# Substitutions in a minibinder against GMP synthase subunit A

The starting design is a 63-residue helical minibinder against GMP synthase [glutamine-hydrolyzing] subunit A from Ignicoccus hospitalis. All structures and binding effects described here are computed, not measured.

Target sequence: MVKVLVVAFGGQYNHLIKRSIERIGHEAALRPYNLPPPDEGEFDCVVFGGGPLTMPKDFDKVKGLEAYLRWKKPLLGICLGHQVLALLNGGEVGPSPKPEYGDVTIFVDDEDDILRGLAPSFRAWESHNEEVLREPPNSKVIAHSENTRVQALKYYNGPYYGVQFHPEVQHTEKGSLVFQNFVELCKR

Starting design: QIEISEEVIQIFINAYRPMGFEDEETIEKIREVLEEVEPESEEEFVEIMEFNVLFIIYERAQQ

Structure prediction before any mutation:
């Protein structure tokens, strides 16, 4: 039984992340992003969820989330959380030249860990006006779409991953596999 | 899809009214979350309601 902390930014997506983790037989708890972190001993892993904030405009509201990086536990950023994680690690986030809404094909460049079983490509739900424009140092782009180069990141400075698409939404093909791959990292 | 009637939503929102959740914008934000998530059980419905009330309290405290 893995215990996952979902850092929530408001809106519906964070509840769907919790549901996705529970459906694969693990525990999840939501915590507002603007509260101090709980005791790290209560959780095996962290997810940064989605929400209505805009990066980099609202970064001052979320930069305190670097405290979760000090846990050195596996951490998955989804959509907004992916962008926040990139900014915390020295990447660049800004407006998408071609924003994505709805069903998008994701091309898997590296199946390592989080994307295992999803190559060569899959359909995913997208809803973003911003994107990671330049990946952080010490990271690797592991998936892309036609319009967005950075659809997924693997970090080397910690057990961190980010995805721009929404694996928690029912329209994402095999989205539960992303969560299964992530929780396997939480067991190590 | 669970049918959560408008009456049930209103009863729950009224329980939080003494805590300052009277404004229509706050009620509508919570309604939108419920509509998008479509809770699958009473337990999930209560969780969504409690979390969103907590979330709004903490947002207001930071103004």
């Amino acid at each position: 039984m893995v215990k996952v902390l979902v850092v929530a930014f408001g809106g519906q997506y964070n509840h769907l992340i919790k549901r996705s983790i529970e459906r694969i037989g693990h525990e999840a708890a939501l915590r507002p992003y603007n509260l101090p972190p709980p005791d790290e001993g209560e959780f095996d892993c962290v997810v940064f969820g989605g929400g209505p904030l805009t990066m980099p405009k609202d970064f001052d509201k979320v930069k305190g989330l670097e405290a979760y990086l000090r846990w050195k536990k596996p951490l998955l950023g989804i959509c907004l959380g992916h962008q926040v994680l990139a900014l915390l690690n020295g990447g660049e986030v800004g407006p998408s030249p071609k924003p994505e809404y709805g069903d998008v094909t994701i091309f898997v460049d590296d199946e390592d860990d989080i994307l295992r079983g999803l190559a060569p490509s899959f359909r995913a739900w997208e809803s973003h006006n911003e994107e990671v424009l330049r990946e952080p140092p010490n990271s690797k782009v592991i998936a892309h779409s036609e319009n967005t180069r950075v659809q997924a990141l693997k970090y080397y400075n910690g057990p961190y991953y980010g995805v721009q698409f929404h694996p928690e939404v029912q329209h994402t093909e095999k989205g539960s596999l992303v969560f299964q791959n992530f929780v396997e990292l939480c067991k190590r | 899809q669970i049918e959560i009637s408008e009456e049930v939503i209103q009863i729950f929102i009224n329980a939080y009214r003494p805590m300052g959740f009277e404004d229509e914008e706050t009620i509508e934000k919570i309604r939108e979350v419920l509509e998008e998530v479509e809770p699958e059980s009473e337990e999930e419905f209560v969780e969504i309601m409690e979390f969103n009330v907590l979330f709004i309290i903490y947002e207001r405290a930071q103004q």

The binder lays helices 2 and 3 against the target. From helix 2, V33, E36 and V37 meet target G11, Q12, H15 and L16. Binder E40, in the following loop, and E44 form salt bridges with target R19. Along helix 3, I48 and N52 meet target H15, while F51, F55, Y58 and Q62 cover target strand and loop residues A8 to G10 and L30 to L35.

1. The binder is changed by V37Y, at a valine that touches target Q12, H15 and L16 and makes a backbone hydrogen bond to R19. What follows for predicted binding is probably impairment. No reliable pose emerges, perhaps because tyrosine is too bulky to fit against the target helix. Valine stays.

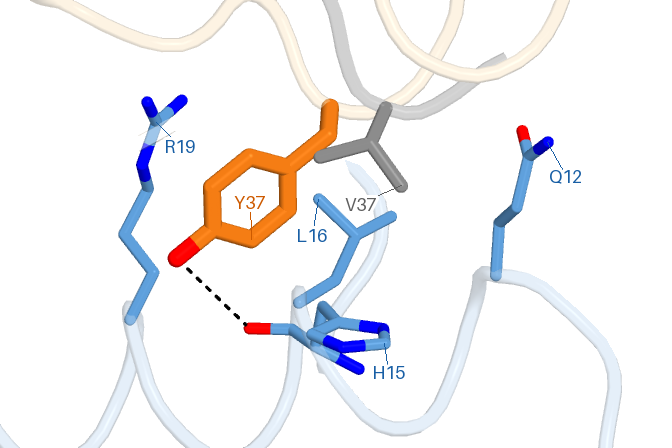
Binder V37Y beside target Q12, H15, L16 and R19, with the old side chain gray, the new one orange and target residues blue. These views use one predicted model apiece and draw its polar contacts as dashes; the description keeps to bonds found in a majority of the models.

2. F55S replaces a helix 3 ring that rests on target F9, G10, P32 and Y33. When it is modeled, the complex is greatly destabilized. The mutant cannot be placed with confidence, likely because a small, polar serine cannot cover the surface the ring buries. F55 is retained.

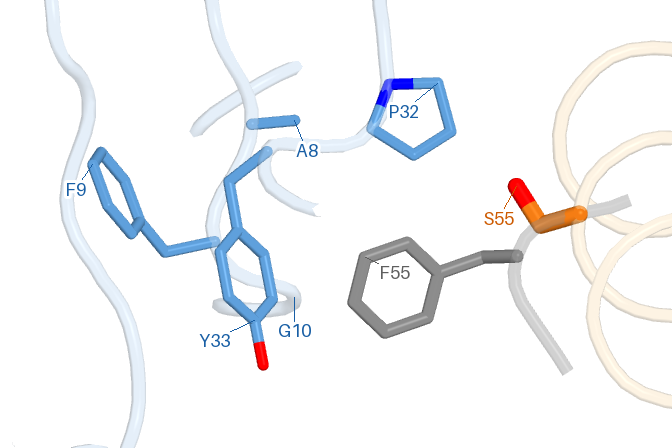
Binder F55S with target A8, F9, G10, P32 and Y33.

3. E36T alters the helix 2 glutamate lying against target Q12. Grafting it onto the starting design sharply loosens the predicted grip. No dependable pose results; a short, beta-branched threonine may both lack reach and suit the helix poorly. The substitution is dropped.

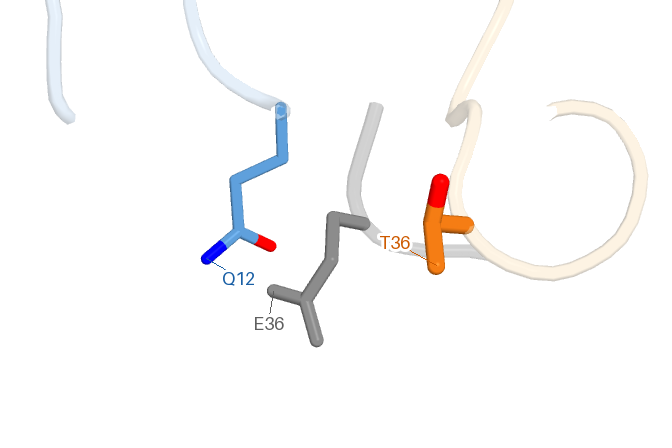
Binder E36T with target Q12.

4. E40D shortens the loop glutamate that leans on target R19 and forms salt bridges with R19 and R23. With the starting design as the baseline, it greatly lowers predicted affinity. The mutant's placement is uncertain, but since the charge is preserved, lost reach is a plausible cause. E40 stays.

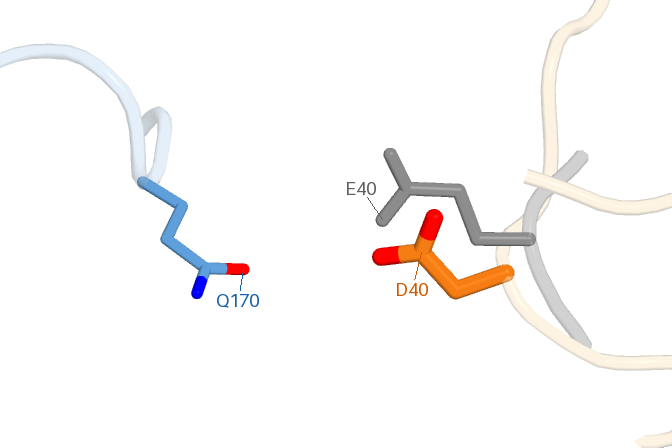
Binder E40D with target Q170, the old binder superimposed on the new pose.

5. P39D+Q62F changes a loop proline that grazes target R19 and a helix 3 glutamine that touches target N34. Predicted binding worsens greatly. With no trustworthy pose and both substitutions made together, the cause cannot be assigned, and neither is kept.

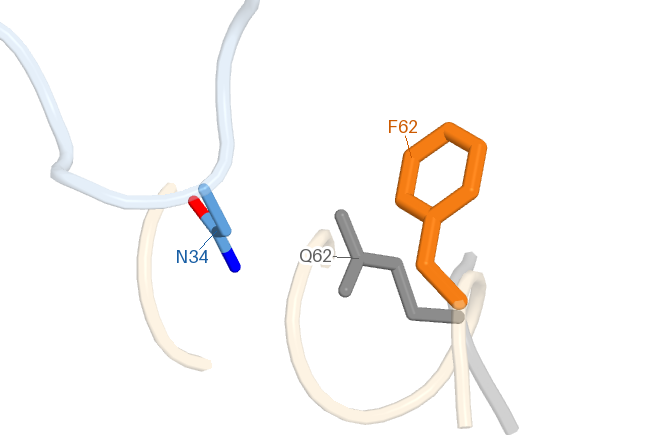
Binder Q62F with target N34.

6. The binder is changed by K29R, at a helix 2 position without lasting target contact. What follows is a predicted enhancement of binding, making this the best design so far. Arginine also forms no persistent contact, so the contacts do not explain the gain.

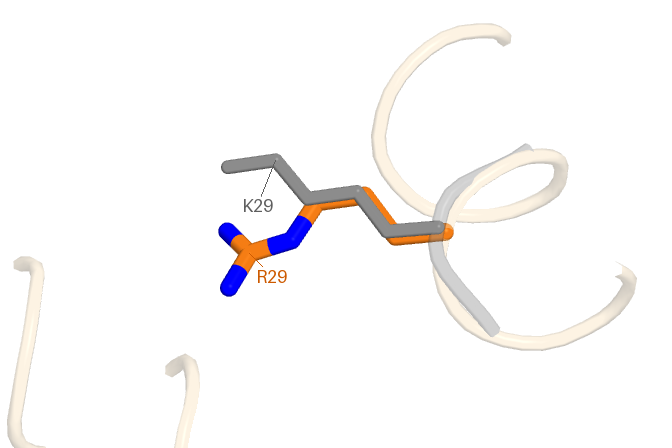
Binder K29R, with no target residue near enough to draw.

7. I56H replaces a helix 3 isoleucine that does not engage the target steadily. When it is modeled on the K29R design, the complex is destabilized. Histidine also stays out of the interface, but binder V33 shifts from target G11 to Q12, V37 loses target Q12, and E36 and Q62 gain contacts with target Y13 and N34. Isoleucine may support the binder's own packing, and it remains.

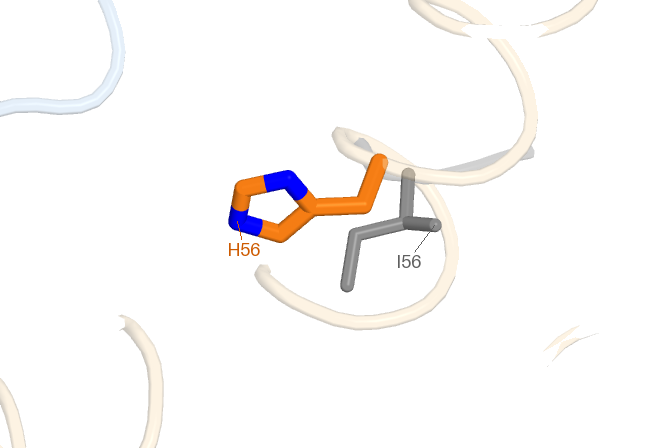
Binder I56H, with no target residue near enough to draw.

8. E36Q removes the charge from the side chain beside target Q12. Grafting it onto the best design so far leaves the predicted grip about unchanged. Glutamine still touches Q12 and adds a hydrogen bond to it, while binder Q62 gains hydrogen bonds to target N34. Read alongside E36T, this suggests that length or helix compatibility matters more than charge here. E36 is kept.

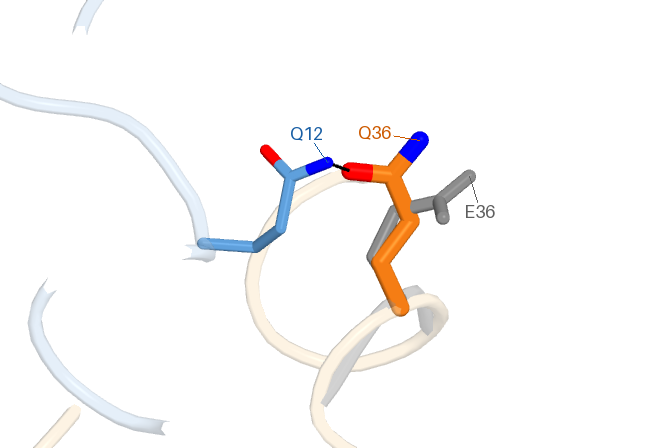
Binder E36Q with target Q12.

9. L54E replaces a helix 3 leucine that sits on target P32 in the best design so far. Against that baseline, it lowers predicted affinity steeply. Glutamate makes no steady contact, and despite gains elsewhere, binder F51 loses target R31 and binder N52 loses its hydrogen bond to target H15. A charge probably suits the nonpolar proline ring poorly, and leucine stays.

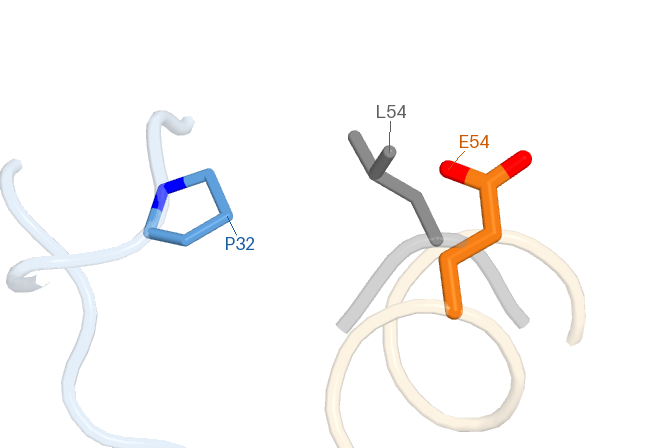
Binder L54E with target P32.

10. E22V changes a binder loop glutamate with no sustained target contact. Predicted binding improves slightly, and the substitution joins K29R. Valine does not engage the target either, leaving this small gain unexplained.

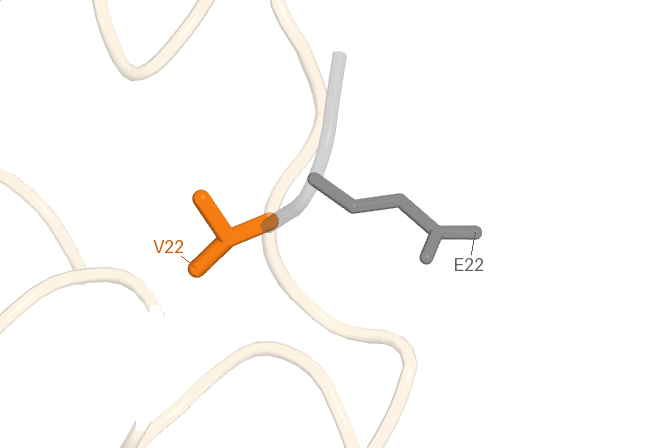
Binder E22V, with the old binder superimposed on the new pose and no target residue near enough to draw.

11. The binder is changed by Y58V+E59Q in helix 3, where tyrosine touches target P32 and L35 and glutamate only brushes N34. What follows is enhanced predicted binding, and both are carried forward. V58 keeps the tyrosine's partners and Q59 hydrogen-bonds to target N34; binder L54 gains contact with target P32, while Q62 stops resting on N34. The new bond or the more compact side chain could help, but their effects cannot be separated.

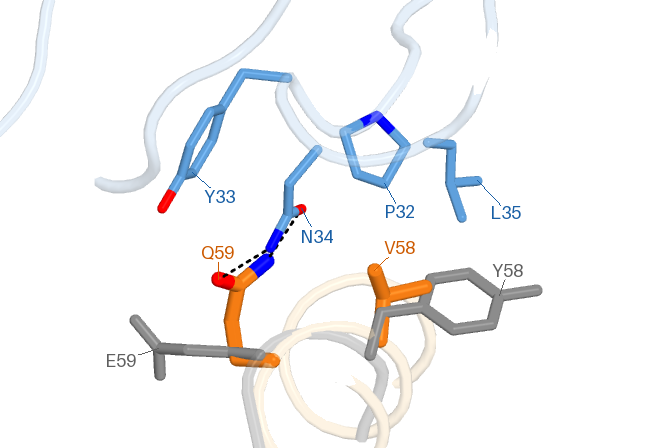
Binder Y58V+E59Q with target P32, Y33, N34 and L35.

12. M19Y+R31V alters binder helices 1 and 2, at positions lacking steady target contact. When the pair is modeled, the complex is destabilized. Neither new residue engages the target, yet binder R29 and E32 pick up target G10 and Q12, while V33 and V37 lose target G11 and Q12. Helix 2 may be repositioned indirectly. The pair is discarded.

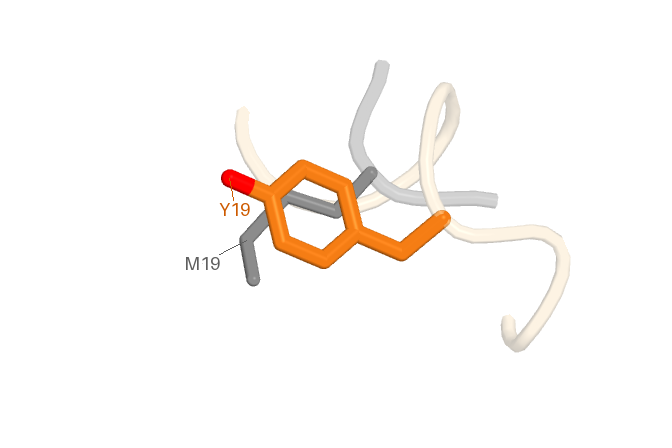
Binder M19Y, with no target residue near enough to draw.

13. F21L+E38P changes two binder loop residues: F21 has no lasting target contact, and the E38 backbone hydrogen-bonds to target R19. Grafting them onto the best design so far loosens its predicted grip. Proline preserves that bond and binder R29 gains one to target G10, but V33 loses target G11 and V37 loses target Q12 and H15. Either substitution might unseat helix 2, and neither is kept.

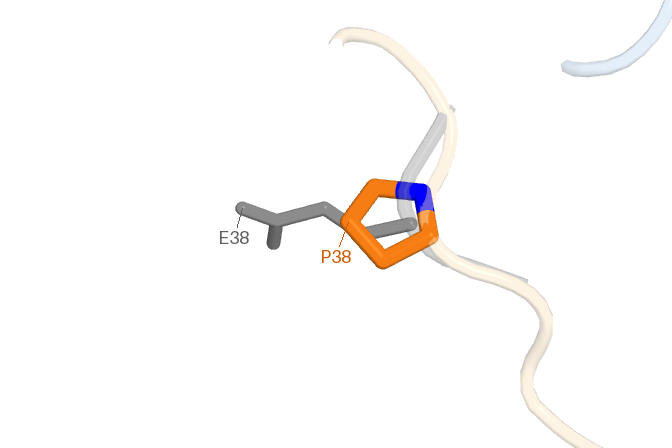
Binder E38P, with no target residue near enough to draw.

14. N52E replaces the helix 3 asparagine that hydrogen-bonds to target H15. With the best design so far as the baseline, it raises predicted affinity and is adopted. Glutamate keeps the bond, and its charged carboxylate may be a stronger acceptor for the histidine.

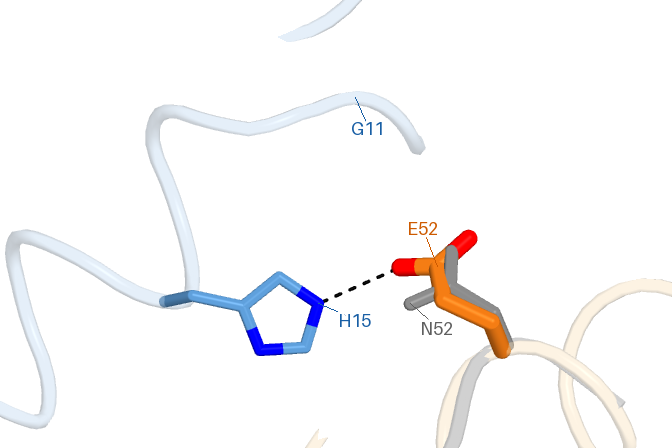
Binder N52E with target G11 and H15.

15. F51Y+F55L changes two helix 3 rings, F51 touching target A8, H15, L30, R31 and P32, and F55 touching target F9, G10, P32 and Y33. Predicted binding worsens greatly. Y51 loses target R31, L55 retains only P32, and binder V58 and Q59 lose their contacts with target P32 and N34, though a few contacts appear elsewhere. Reduced coverage of this patch is a likely cause, but neither substitution can be blamed alone. Both phenylalanines stay.

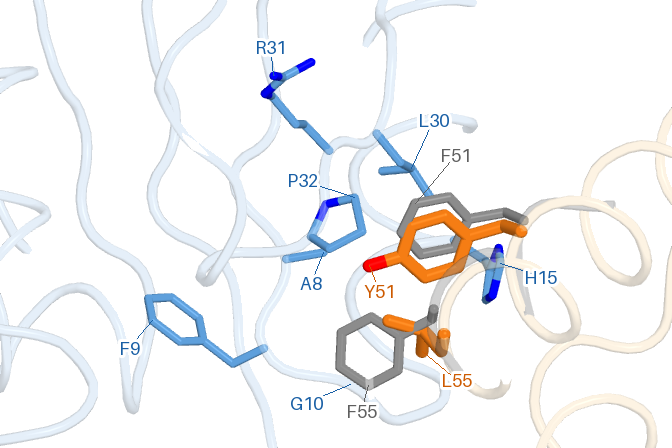
Binder F51Y+F55L with target A8, F9, G10, H15, L30, R31 and P32.

16. The binder is changed by F51H, at the ring spanning target A8, H15 and L30 to P32. What follows is severe impairment of predicted binding. No convincing pose is found, suggesting that a smaller, more polar ring cannot serve this largely nonpolar site. F51 remains.

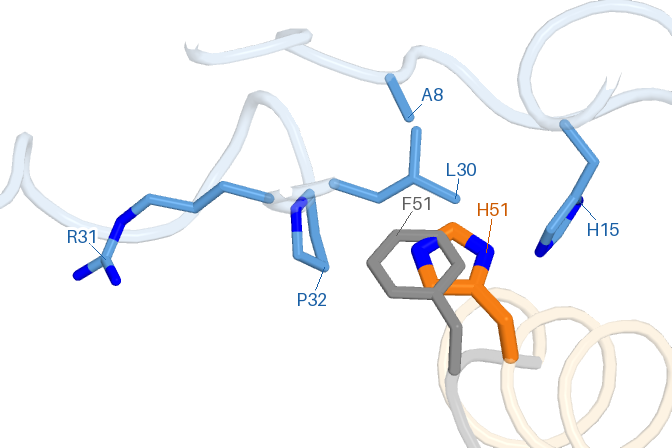
Binder F51H with target A8, H15, L30, R31 and P32.

17. E40D is now made in the best design so far, where glutamate still rests on target R19 and pairs with R19 and R23. When it is modeled, the complex is slightly destabilized. Aspartate holds only the R23 salt bridge, consistent with shorter reach. Binder E47 moves away from the like-charged target E22 and pairs with target K18, while V33 and V37 gain contacts, which may make the loss milder than in mutant 4. E40 is retained.

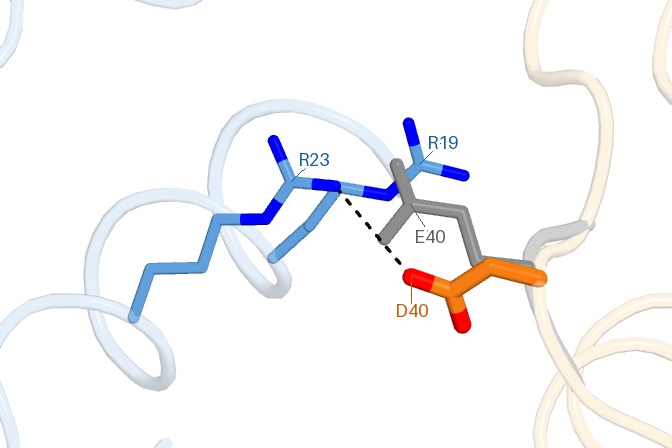
Binder E40D with target R19 and R23.

The best design overall is mutant 14, carrying E22V+K29R+N52E+Y58V+E59Q. It is predicted to bind far better than the starting design, and its interface is modeled with moderate confidence.

Final design: QIEISEEVIQIFINAYRPMGFVDEETIERIREVLEEVEPESEEEFVEIMEFEVLFIIVQRAQQ

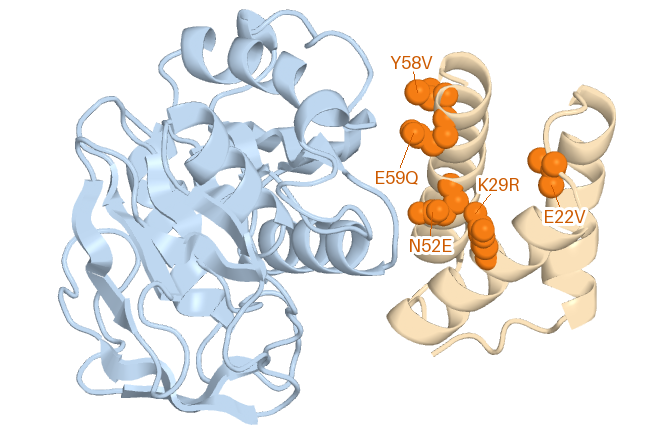
The whole final complex, with the target pale blue, the binder pale orange and side chains that differ from the start as orange spheres.

Against this target, the predictions favor a nonpolar face on binder helix 3: phenylalanines at 51 and 55 and leucine at 54, gathered around target P32 and covering A8 to G10. They favor hydrogen-bonding partners on either side, with glutamate at 52 for target H15 and glutamine at 59 for target N34, the latter tested only together with valine at 58. Along the target helix, they favor a long, unbranched-at-the-base glutamate or glutamine at binder 36, probably a compact valine at 37, and a glutamate at 40 that reaches both target R19 and R23. Binder R29 and, slightly, V22 are also favored without steady contact. The changes to avoid, on these predictions, are shrinking the nonpolar face or making it polar, and shortening the side chains at 36 and 40. Positions outside the interface also need care, since substitutions there can shift how helix 2 sits.